# A minibinder against a Scardovia DUF559 protein

A phenylalanine on a loop near the target's N terminus offers a binder a flat, nonpolar ring to surround. Alongside it lies a helical surface that mixes aromatic side chains with glutamates and glutamines. The target is a DUF559 domain-containing protein from Scardovia, and the binder is a 72-residue helical miniprotein. Every structure here is computed, and each verdict on binding comes from scoring a predicted interface, with nothing measured.

Target sequence: MVEMVSPPGLMLFRQPGKFEIMRYAAWERQQEALQVCSGMQMRTKHCIVASHYTAAALLGVPVPKRKPGRSFLVVRHKKDRIRLKNVSCRYWKNLDIPGALVDMGDFQCVSPEALFVQMSMELSLEQLIIFGDSLICRDRRLRLTTIRNIRHFIMLCDRCRGIRKCIKALFRMCEGTDSPQETKLRLDLIRYGLPNPCVNHLLNNNYIDLSYPESKIGIEYDGLHHLGQISKDHERANGIQAEGWHILTVDKYITRNWASFIKFIINLYDLLRMRNTSKISLLRIPLSVPQICDRRRRL

Starting binder: MSSNGDPDFQRRAERAVERAQRALASNDIRRLRRAIKEIEKVVKRASGYVRKIALKILKILVNRLKLRLAKQ

Here is the predicted structure of the unmutated complex.
């Protein structure tokens, strides 16, 4: 049985840390989805199986795409389809695969592994990688599965749509990430021809979001809220600088503005060239996400 | 007159949220009713962000109580 995300101590009167914000958002989505699914279950004779966007909410995993006002169910047989207002109910044969379901008490939900397969048909390849990294994230209260478990479930799937996209996404997914925004940044670095960065490298009890440890270069997304306290942020920065590291900070305003983002990319490239013996070539036109997921393509 | 700044109110609000979480996890009618009453007190005195969060929690609690009573 999959446990619900426990709400972090709610920080009404102090500034919450990044994980506290994410855990509360997940808990809120879970409670809302539980309410909806319990109501649907009371109106139907057979045990419902929550799927797609509804299952993601129940499991507390963020999805980079929205379907407001709709709930998603799957059934084992076409004859069992349920017709309810604002409910999508689809036949899905992969429900018979061992590990496809988790128990929610009064109803069932697809497992995190089954959900990954389902969402491959709903999401772009980039969105699927971001979603997949959220399933296998660093935070123990938010993490739902592993790459190994996802691969195992995919191997059991029989001619399911989206399996090839799942395999491509698995090539670029990374366990232990902290947020969707960090995954997107990591993918953008690779798209510009930079090496795949290390995720959450540990240095003197500090996790560095993205890094090139041999070059002692770190990249942090929205550093103001990284540890939840300003004084701890200063102590952290001082300790990192004392170890000879150079930290670049990025926020949404930099990543949303093409000129600012390119300036950041060029600065990072210059630092990597100065501190790294490996040859690196910066791409003027970034590769697409499908291109960086193609093992046969050279960067 | 901002209740958000009152330390006694802050402690009461935090306890009300903790009680709400436990009530939702237990799905117990008595605990849900008590949690609703305590969150209502927070909503009455809170402003800004604190009030917004308290209203969201209250909505969740009320909807859960309705479902729980319908299952009796």
């Amino acid at each position: 049985m999959v446990e619900m995300v426990s709400p972090p101590g709610l920080m009404l009167f102090r500034q919450p840390g990044k994980f506290e914000i994410m855990r509360y958002a997940a808990w809120e989505r879970q409670q809302e989805a539980l309410q909806v699914c319990s109501g649907m279950q009371m109106r139907t004779k057979h045990c419902i199986v929550a799927s797609h966007y509804t299952a993601a909410a129940l499991l507390g995993v963020p999805v980079p795409k929205r379907k407001p006002g709709r709930s998603f169910l799957v059934v084992r047989h076409k004859k069992d389809r349920i017709r309810l207002k604002n409910v999508s109910c689809r036949y899905w044969k992969n429900l018979d695969i061992p590990g496809a379901l988790v128990d929610m008490g009064d109803f069932q939900c697809v497992s995190p592994e089954a959900l990954f397969v389902q969402m491959s048909m709903e999401l772009s390849l980039e969105q699927l990688i971001i979603f997949g990294d959220s399933l296998i994230c660093r935070d123990r209260r938010l993490r739902l599965t592993t790459i190994r478990n996802i691969r195992h479930f995919i191997m059991l799937c029989d001619r399911c749509r989206g399996i090839r996209k799942c395999i491509k996404a698995l090539f670029r997914m990374c366990e232990g990430t902290d947020s969707p925004q960090e995954t997107k940044l990591r993918l953008d670095l690779i798209r510009y021809g930079l090496p795949n960065p290390c995720v959450n490298h540990l240095l003197n009890n500090n996790y560095i979001d993205l890094s090139y440890p041999e070059s002692k270069i770190g990249i942090e997304y929205d550093g103001l809220h990284h540890l939840g306290q300003i004084s701890k942020d200063h102590e952290r920065a001082n300790g990192i600088q004392a170890e000879g590291w150079h930290i670049l900070t990025v926020d949404k305003y930099i990543t949303r503005n093409w000129a600012s983002f390119i300036k950041f990319i060029i600065n990072l490239y210059d630092l990597l060239r100065m501190r790294n013996t490996s040859k690196i070539s910066l791409l003027r036109i970034p590769l697409s996400v499908p291109q960086i997921c193609d093992r046969r393509r050279r960067l | 007159m901002s209740s958000n700044g009152d330390p006694d109110f802050q402690r009461r609000a935090e306890r009300a949220v903790e009680r709400a979480q436990r009530a939702l996890a237990s799905n117990d009618i008595r605990r849900l009713r008590r949690a609703i009453k305590e969150i209502e007190k927070v909503v009455k005195r809170a402003s800004g962000y604190v009030r917004k969060i308290a209203l969201k929690i209250l909505k969740i609690l009320v909807n859960r109580l309705k479902l729980r009573l319908a299952k009796q």

The binder's first helix runs along the target's loop, where that phenylalanine is F13. Its third helix extends from the loop across the target's Y24, E28, Q31 and Q35. Each candidate is made from, and compared with, the parent, meaning the best design so far.

## The third helix and the target's helical face

I57->V, in the binder's third helix, is predicted to diminish binding. The isoleucine only grazes the target's L10 and Y24, while the valine rests against the target's W27. The new contact does not explain the decline, though a side chain one carbon shorter may fill this nonpolar space less well. The parent keeps I57.

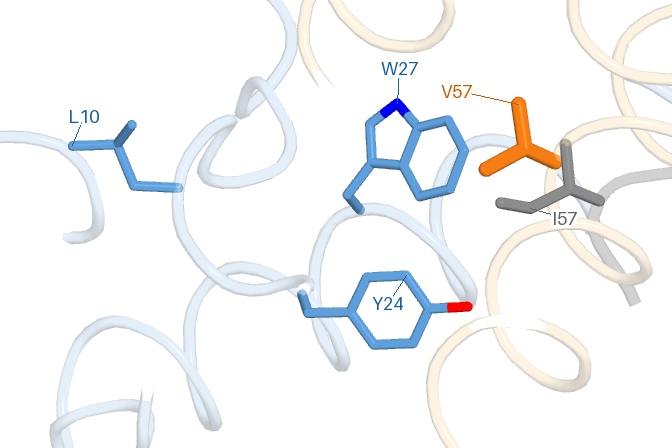
I57->V near target L10, Y24 and W27, with the old side chain in gray, the new one in orange and target residues in blue. Only one of the repeated predictions is pictured each time, with dashes for its possible hydrogen bonds; the description keeps to bonds found in a majority of the models.

With L67->T, farther along the same helix, predicted affinity falls. Leucine lies against the target's Q35 and S38, whereas threonine hydrogen-bonds to Q35 and no longer reaches S38. Elsewhere, binder V17 loses touch with target L10. A hydrogen bond that water could equally supply may be a poor trade for leucine's larger surface, and L67 stays.

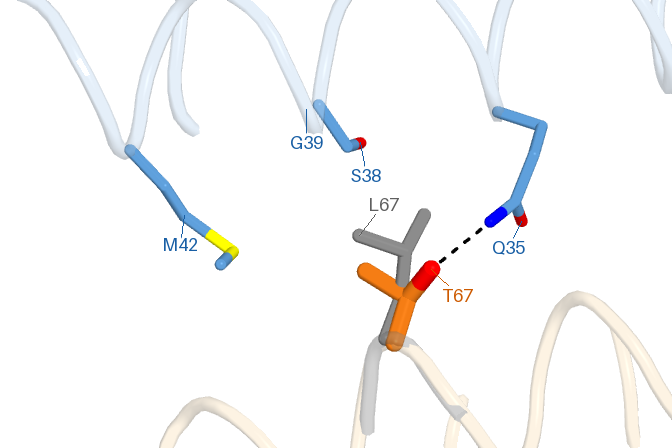
L67->T with target Q35, S38, G39 and M42.

## The phenylalanine loop and the neighboring helix

Q10->E, in the binder's first helix, leaves predicted affinity about the same. Both side chains lean on the target's F13. They are nearly identical in shape, which seems to matter more here than charge. The parent is unchanged.

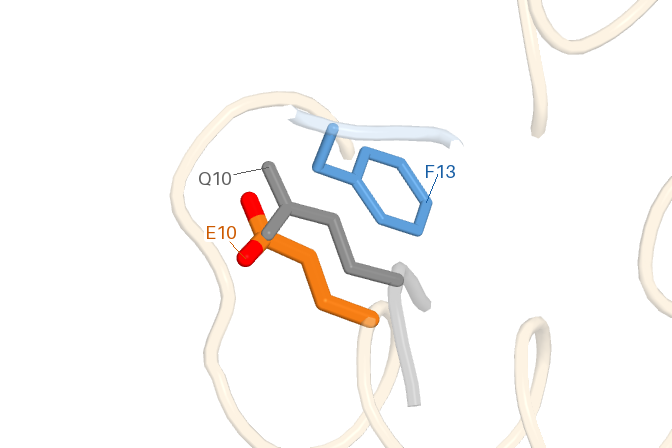
Q10->E beside target F13.

The candidate F9->Y/I53->T is inferior by the score. Tyrosine preserves the first helix's contact with target F13. On the third helix, isoleucine touches target L12 and Y24, but threonine retains only L12. Binder Q21 gains a hydrogen bond to the backbone of target P8. Both mutations bring a hydroxyl into nonpolar surroundings, so either could be responsible, and neither is kept.

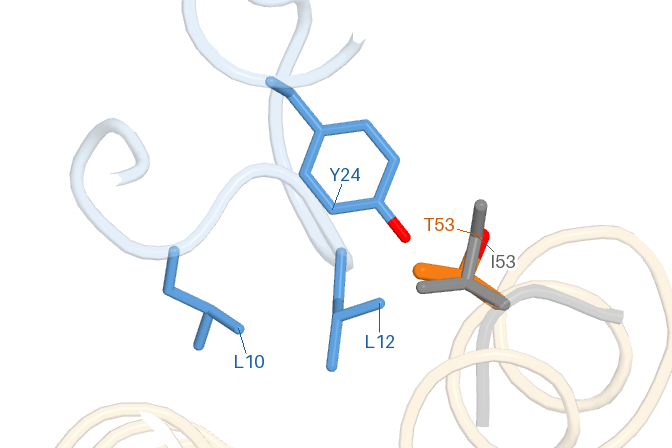
I53->T with target L10, L12 and Y24.

For I60->F, in the middle of the third helix, predicted affinity increases. Isoleucine reaches only Q31 of the target, while phenylalanine spreads over W27, E28, Q31 and E32. Binder N4 also comes to rest on target F13. The broad ring probably suits this patch because it can cover both the tryptophan and the methylene groups of the polar side chains. This candidate becomes the parent.

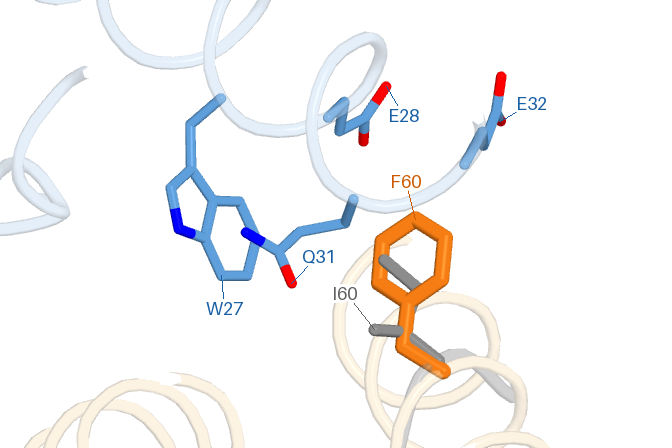
I60->F against target W27, E28, Q31 and E32.

F9->L is predicted to diminish binding sharply. The binder's phenylalanine sits firmly against target F13, but leucine hardly reaches it. Binder N4 and E14 also lose F13, and binder Q21 loses target W27, although binder I57 gains it. The spread of these losses suggests that the aromatic pair helps seat the whole first helix. F9 remains.

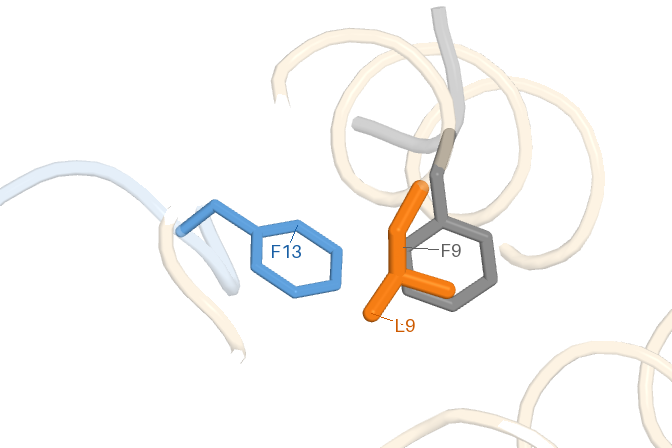
F9->L next to target F13.

## The loop's backbone

Predicted affinity decreases with E14->D, in the first helix. Glutamate lies against target F13, whereas the shorter aspartate touches target M11 and hydrogen-bonds to the backbone of L12. Binder Q21 also picks up target P8. Drawing a negative charge close to the loop may cost more in lost hydration than the bond repays. The mutation is dropped.

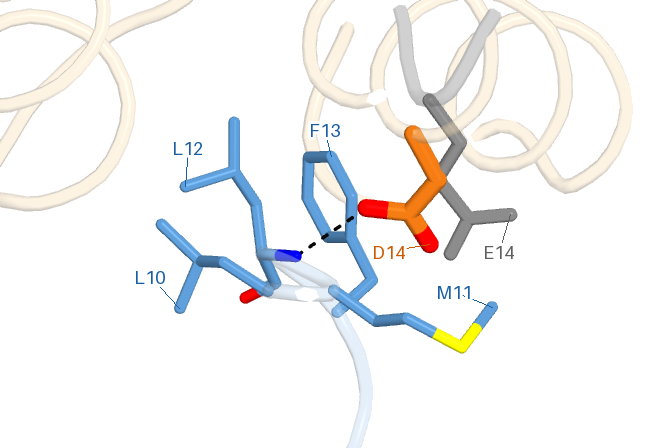
E14->D with target L10, M11, L12 and F13.

E14->Q/K41->E is superior by the score. In place of glutamate's contact with F13, glutamine hydrogen-bonds to the target backbone at both L10 and L12. Position 41, on the binder's second helix, stays clear of the target with either residue. Binder I57 gains contact with target W27, and binder K71 with target M42.

A neutral amide can both donate and accept hydrogen bonds, which makes it a plausible partner for exposed backbone. Neither mutation is tested alone, however, and the charge reversal at 41 could contribute indirectly. Both pass into the new parent.

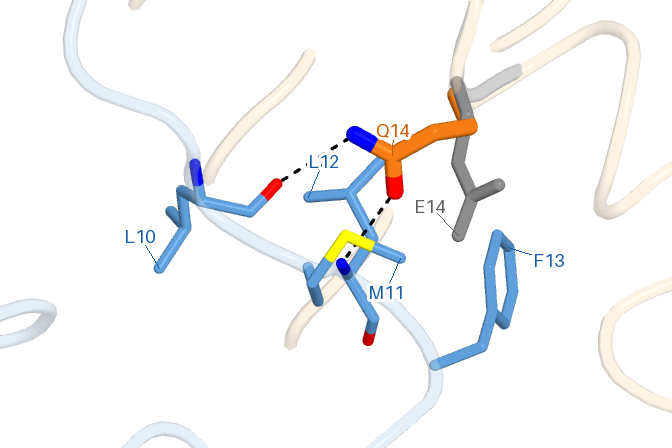
E14->Q with target L10, M11, L12 and F13.

## The tryptophan and the binder's periphery

K59->R, on the third helix, makes little difference to predicted binding. Neither side chain has a lasting contact with the target, and the positive charge is conserved. Binder N63 loses its backbone hydrogen bond to target Q35, at no evident cost. The parent retains lysine.

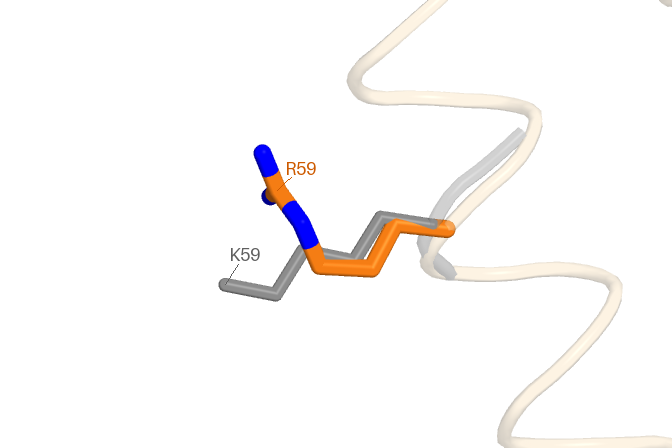
K59->R, with no target residue close enough to be drawn.

With N4->Y/I57->W, predicted affinity falls steeply. Asparagine, in the binder's N-terminal loop, touches target F13, but tyrosine does not settle against the target. Tryptophan at 57 contacts target W27, as isoleucine does, while binder Q21 loses W27. The bulky ring may crowd this spot, or the lost F13 contact may be to blame. The candidate cannot distinguish the two and is set aside.

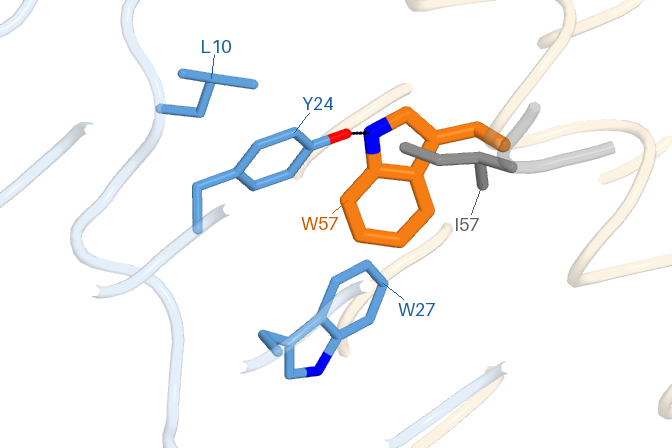
I57->W with target L10, Y24 and W27.

Predicted affinity holds level for S3->L. Neither residue at this position in the binder's N-terminal loop engages the target, so the added hydrophobic surface apparently has nothing to cover. Serine stays.

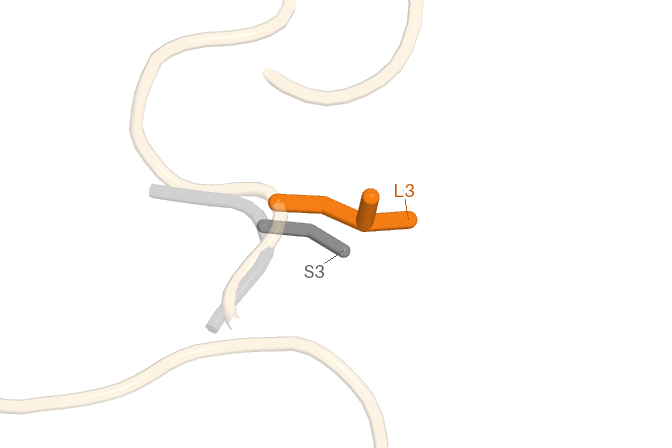
S3->L, with no target residue near enough to show.

R22->E is about equal to the parent by the score. This first-helix position forms no persistent target contact with either charge, which probably explains why the reversal is tolerated. It is not carried forward.

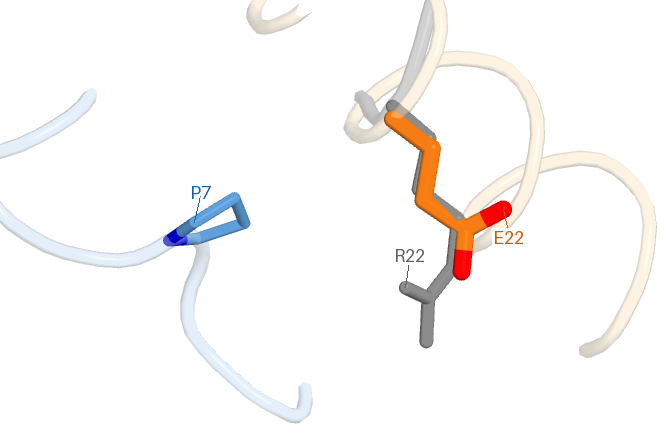
R22->E with target P7.

The candidate L24->I/F60->W is far inferior by the score. In the parent, binder L24 on the first helix touches target W27, and binder F60 covers W27, E28, Q31 and E32. The mutant cannot be placed reliably on the target, so there are no new contacts to interpret. Isoleucine branches closer to the backbone than leucine, and tryptophan is larger than phenylalanine. Either might spoil the fit around W27, and both are discarded.

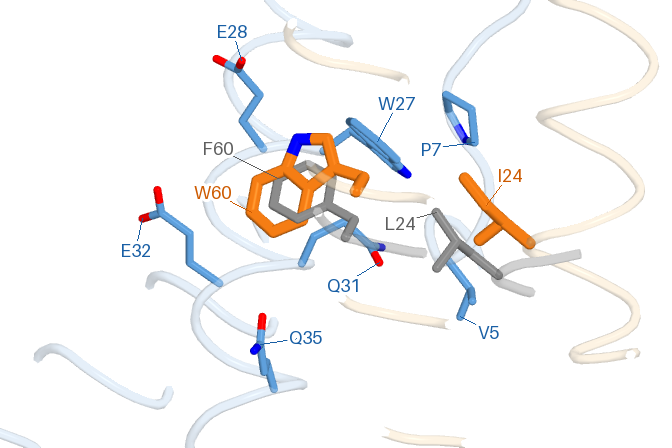
L24->I/F60->W with target residues including W27, E28, Q31 and E32.

## Along the loop and the helical face

Q14->D/R22->E is predicted to diminish binding. Glutamine bonds to the target backbone at L10 and L12, while aspartate keeps only the L12 bond and touches M11. Position 22 still makes no contact, and binder I57 loses target W27. Since R22->E alone is neutral, aspartate is the likely cause, in line with its earlier showing against glutamate. The parent stands.

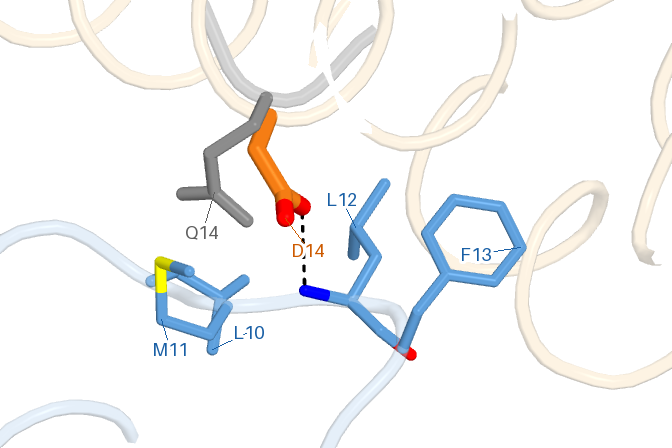
Q14->D with target L10, M11, L12 and F13.

K56->L, on the third helix, is inferior by the score. The parent's lysine lies along target E28 and forms salt bridges with both E28 and E32. Leucine keeps the contact with E28 but can form neither bridge, and binder K71 loses target M42. This acidic patch appears to want a positive charge as well as a hydrocarbon stem, so K56 is retained.

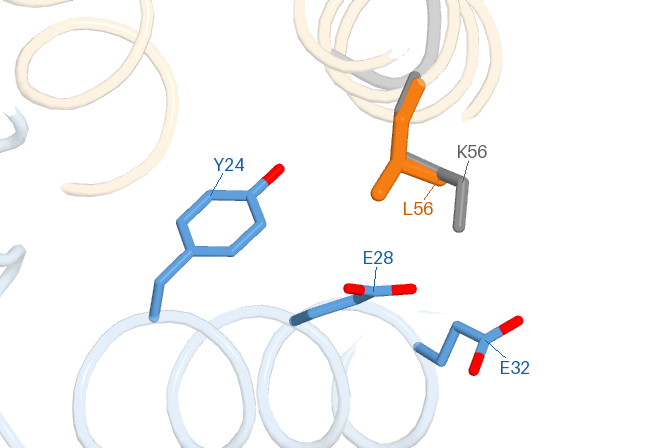
K56->L with target Y24, E28 and E32.

Q21->M, in the first helix, is predicted to boost binding. Glutamine touches target P7 and W27, and methionine keeps both while adding P8 and Y24. Two prolines and two aromatic rings make a largely nonpolar recess, which a flexible, hydrophobic side chain probably fills better than an amide. The parent now carries M21.

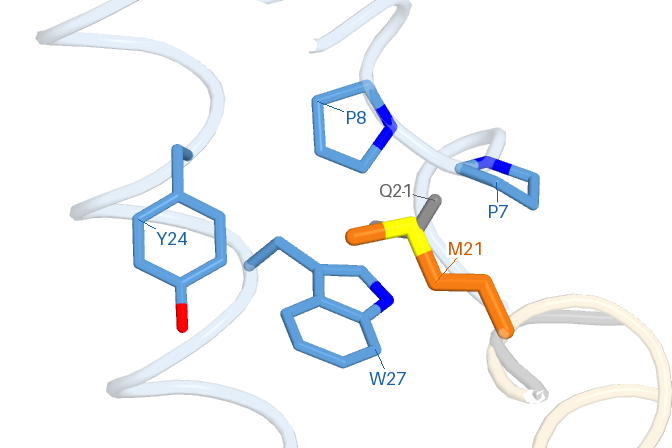
Q21->M among target P7, P8, Y24 and W27.

With R64->K, on the third helix, predicted affinity is essentially unchanged. Arginine hydrogen-bonds to target Q31, whereas lysine merely brushes Q35. Binder F60 gains a backbone hydrogen bond to Q35, and binder N63 exchanges its backbone bond to Q35 for another hydrogen bond to the same residue. These polar contacts seem able to rearrange at little cost. The parent keeps arginine.

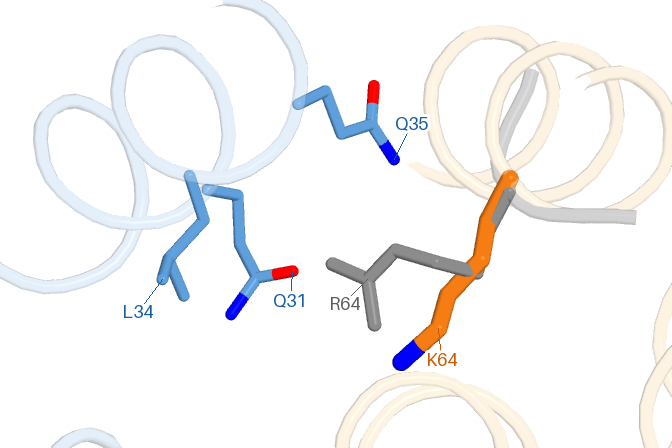
R64->K with target Q31, L34 and Q35.

## The complex as a whole

The best design carries E14->Q/Q21->M/K41->E/I60->F. It is far superior to the starting binder by the score, and its interface is predicted with confidence.

Final binder: MSSNGDPDFQRRAQRAVERAMRALASNDIRRLRRAIKEIEEVVKRASGYVRKIALKILKFLVNRLKLRLAKQ

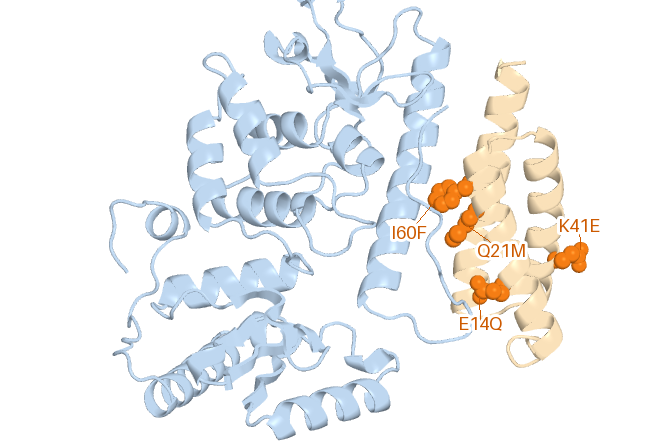
The whole final complex, with the target in pale blue, the binder in pale orange and side chains that differ from the start as orange spheres.

The predictions favor close coverage of two aromatic residues on the target. Target F13 is surrounded by binder N4, F9, Q10, A13 and V50, and prefers phenylalanine to leucine at position 9. Target W27 is met by binder M21, L24, I57 and F60. Here the models favor a flexible nonpolar chain at 21, a phenyl ring at 60 and isoleucine over valine at 57. Binder I53 spans target L12 and Y24, and L67 lies against target Q35.

The favored polar residues have specific partners: glutamine at binder position 14 for the loop backbone, and lysine at 56 for the target's E28 and E32. The substitutions tried at binder positions 3, 10, 22, 59 and 64 make little predicted difference.

The predictions argue against aspartate at 14, losing the charge at 56, and shrinking the side chains at 9, 57 or 67. Extra bulk also calls for caution, since both candidates that place tryptophan beside the target's W27 fare much worse, although each carries a second mutation that could share the blame.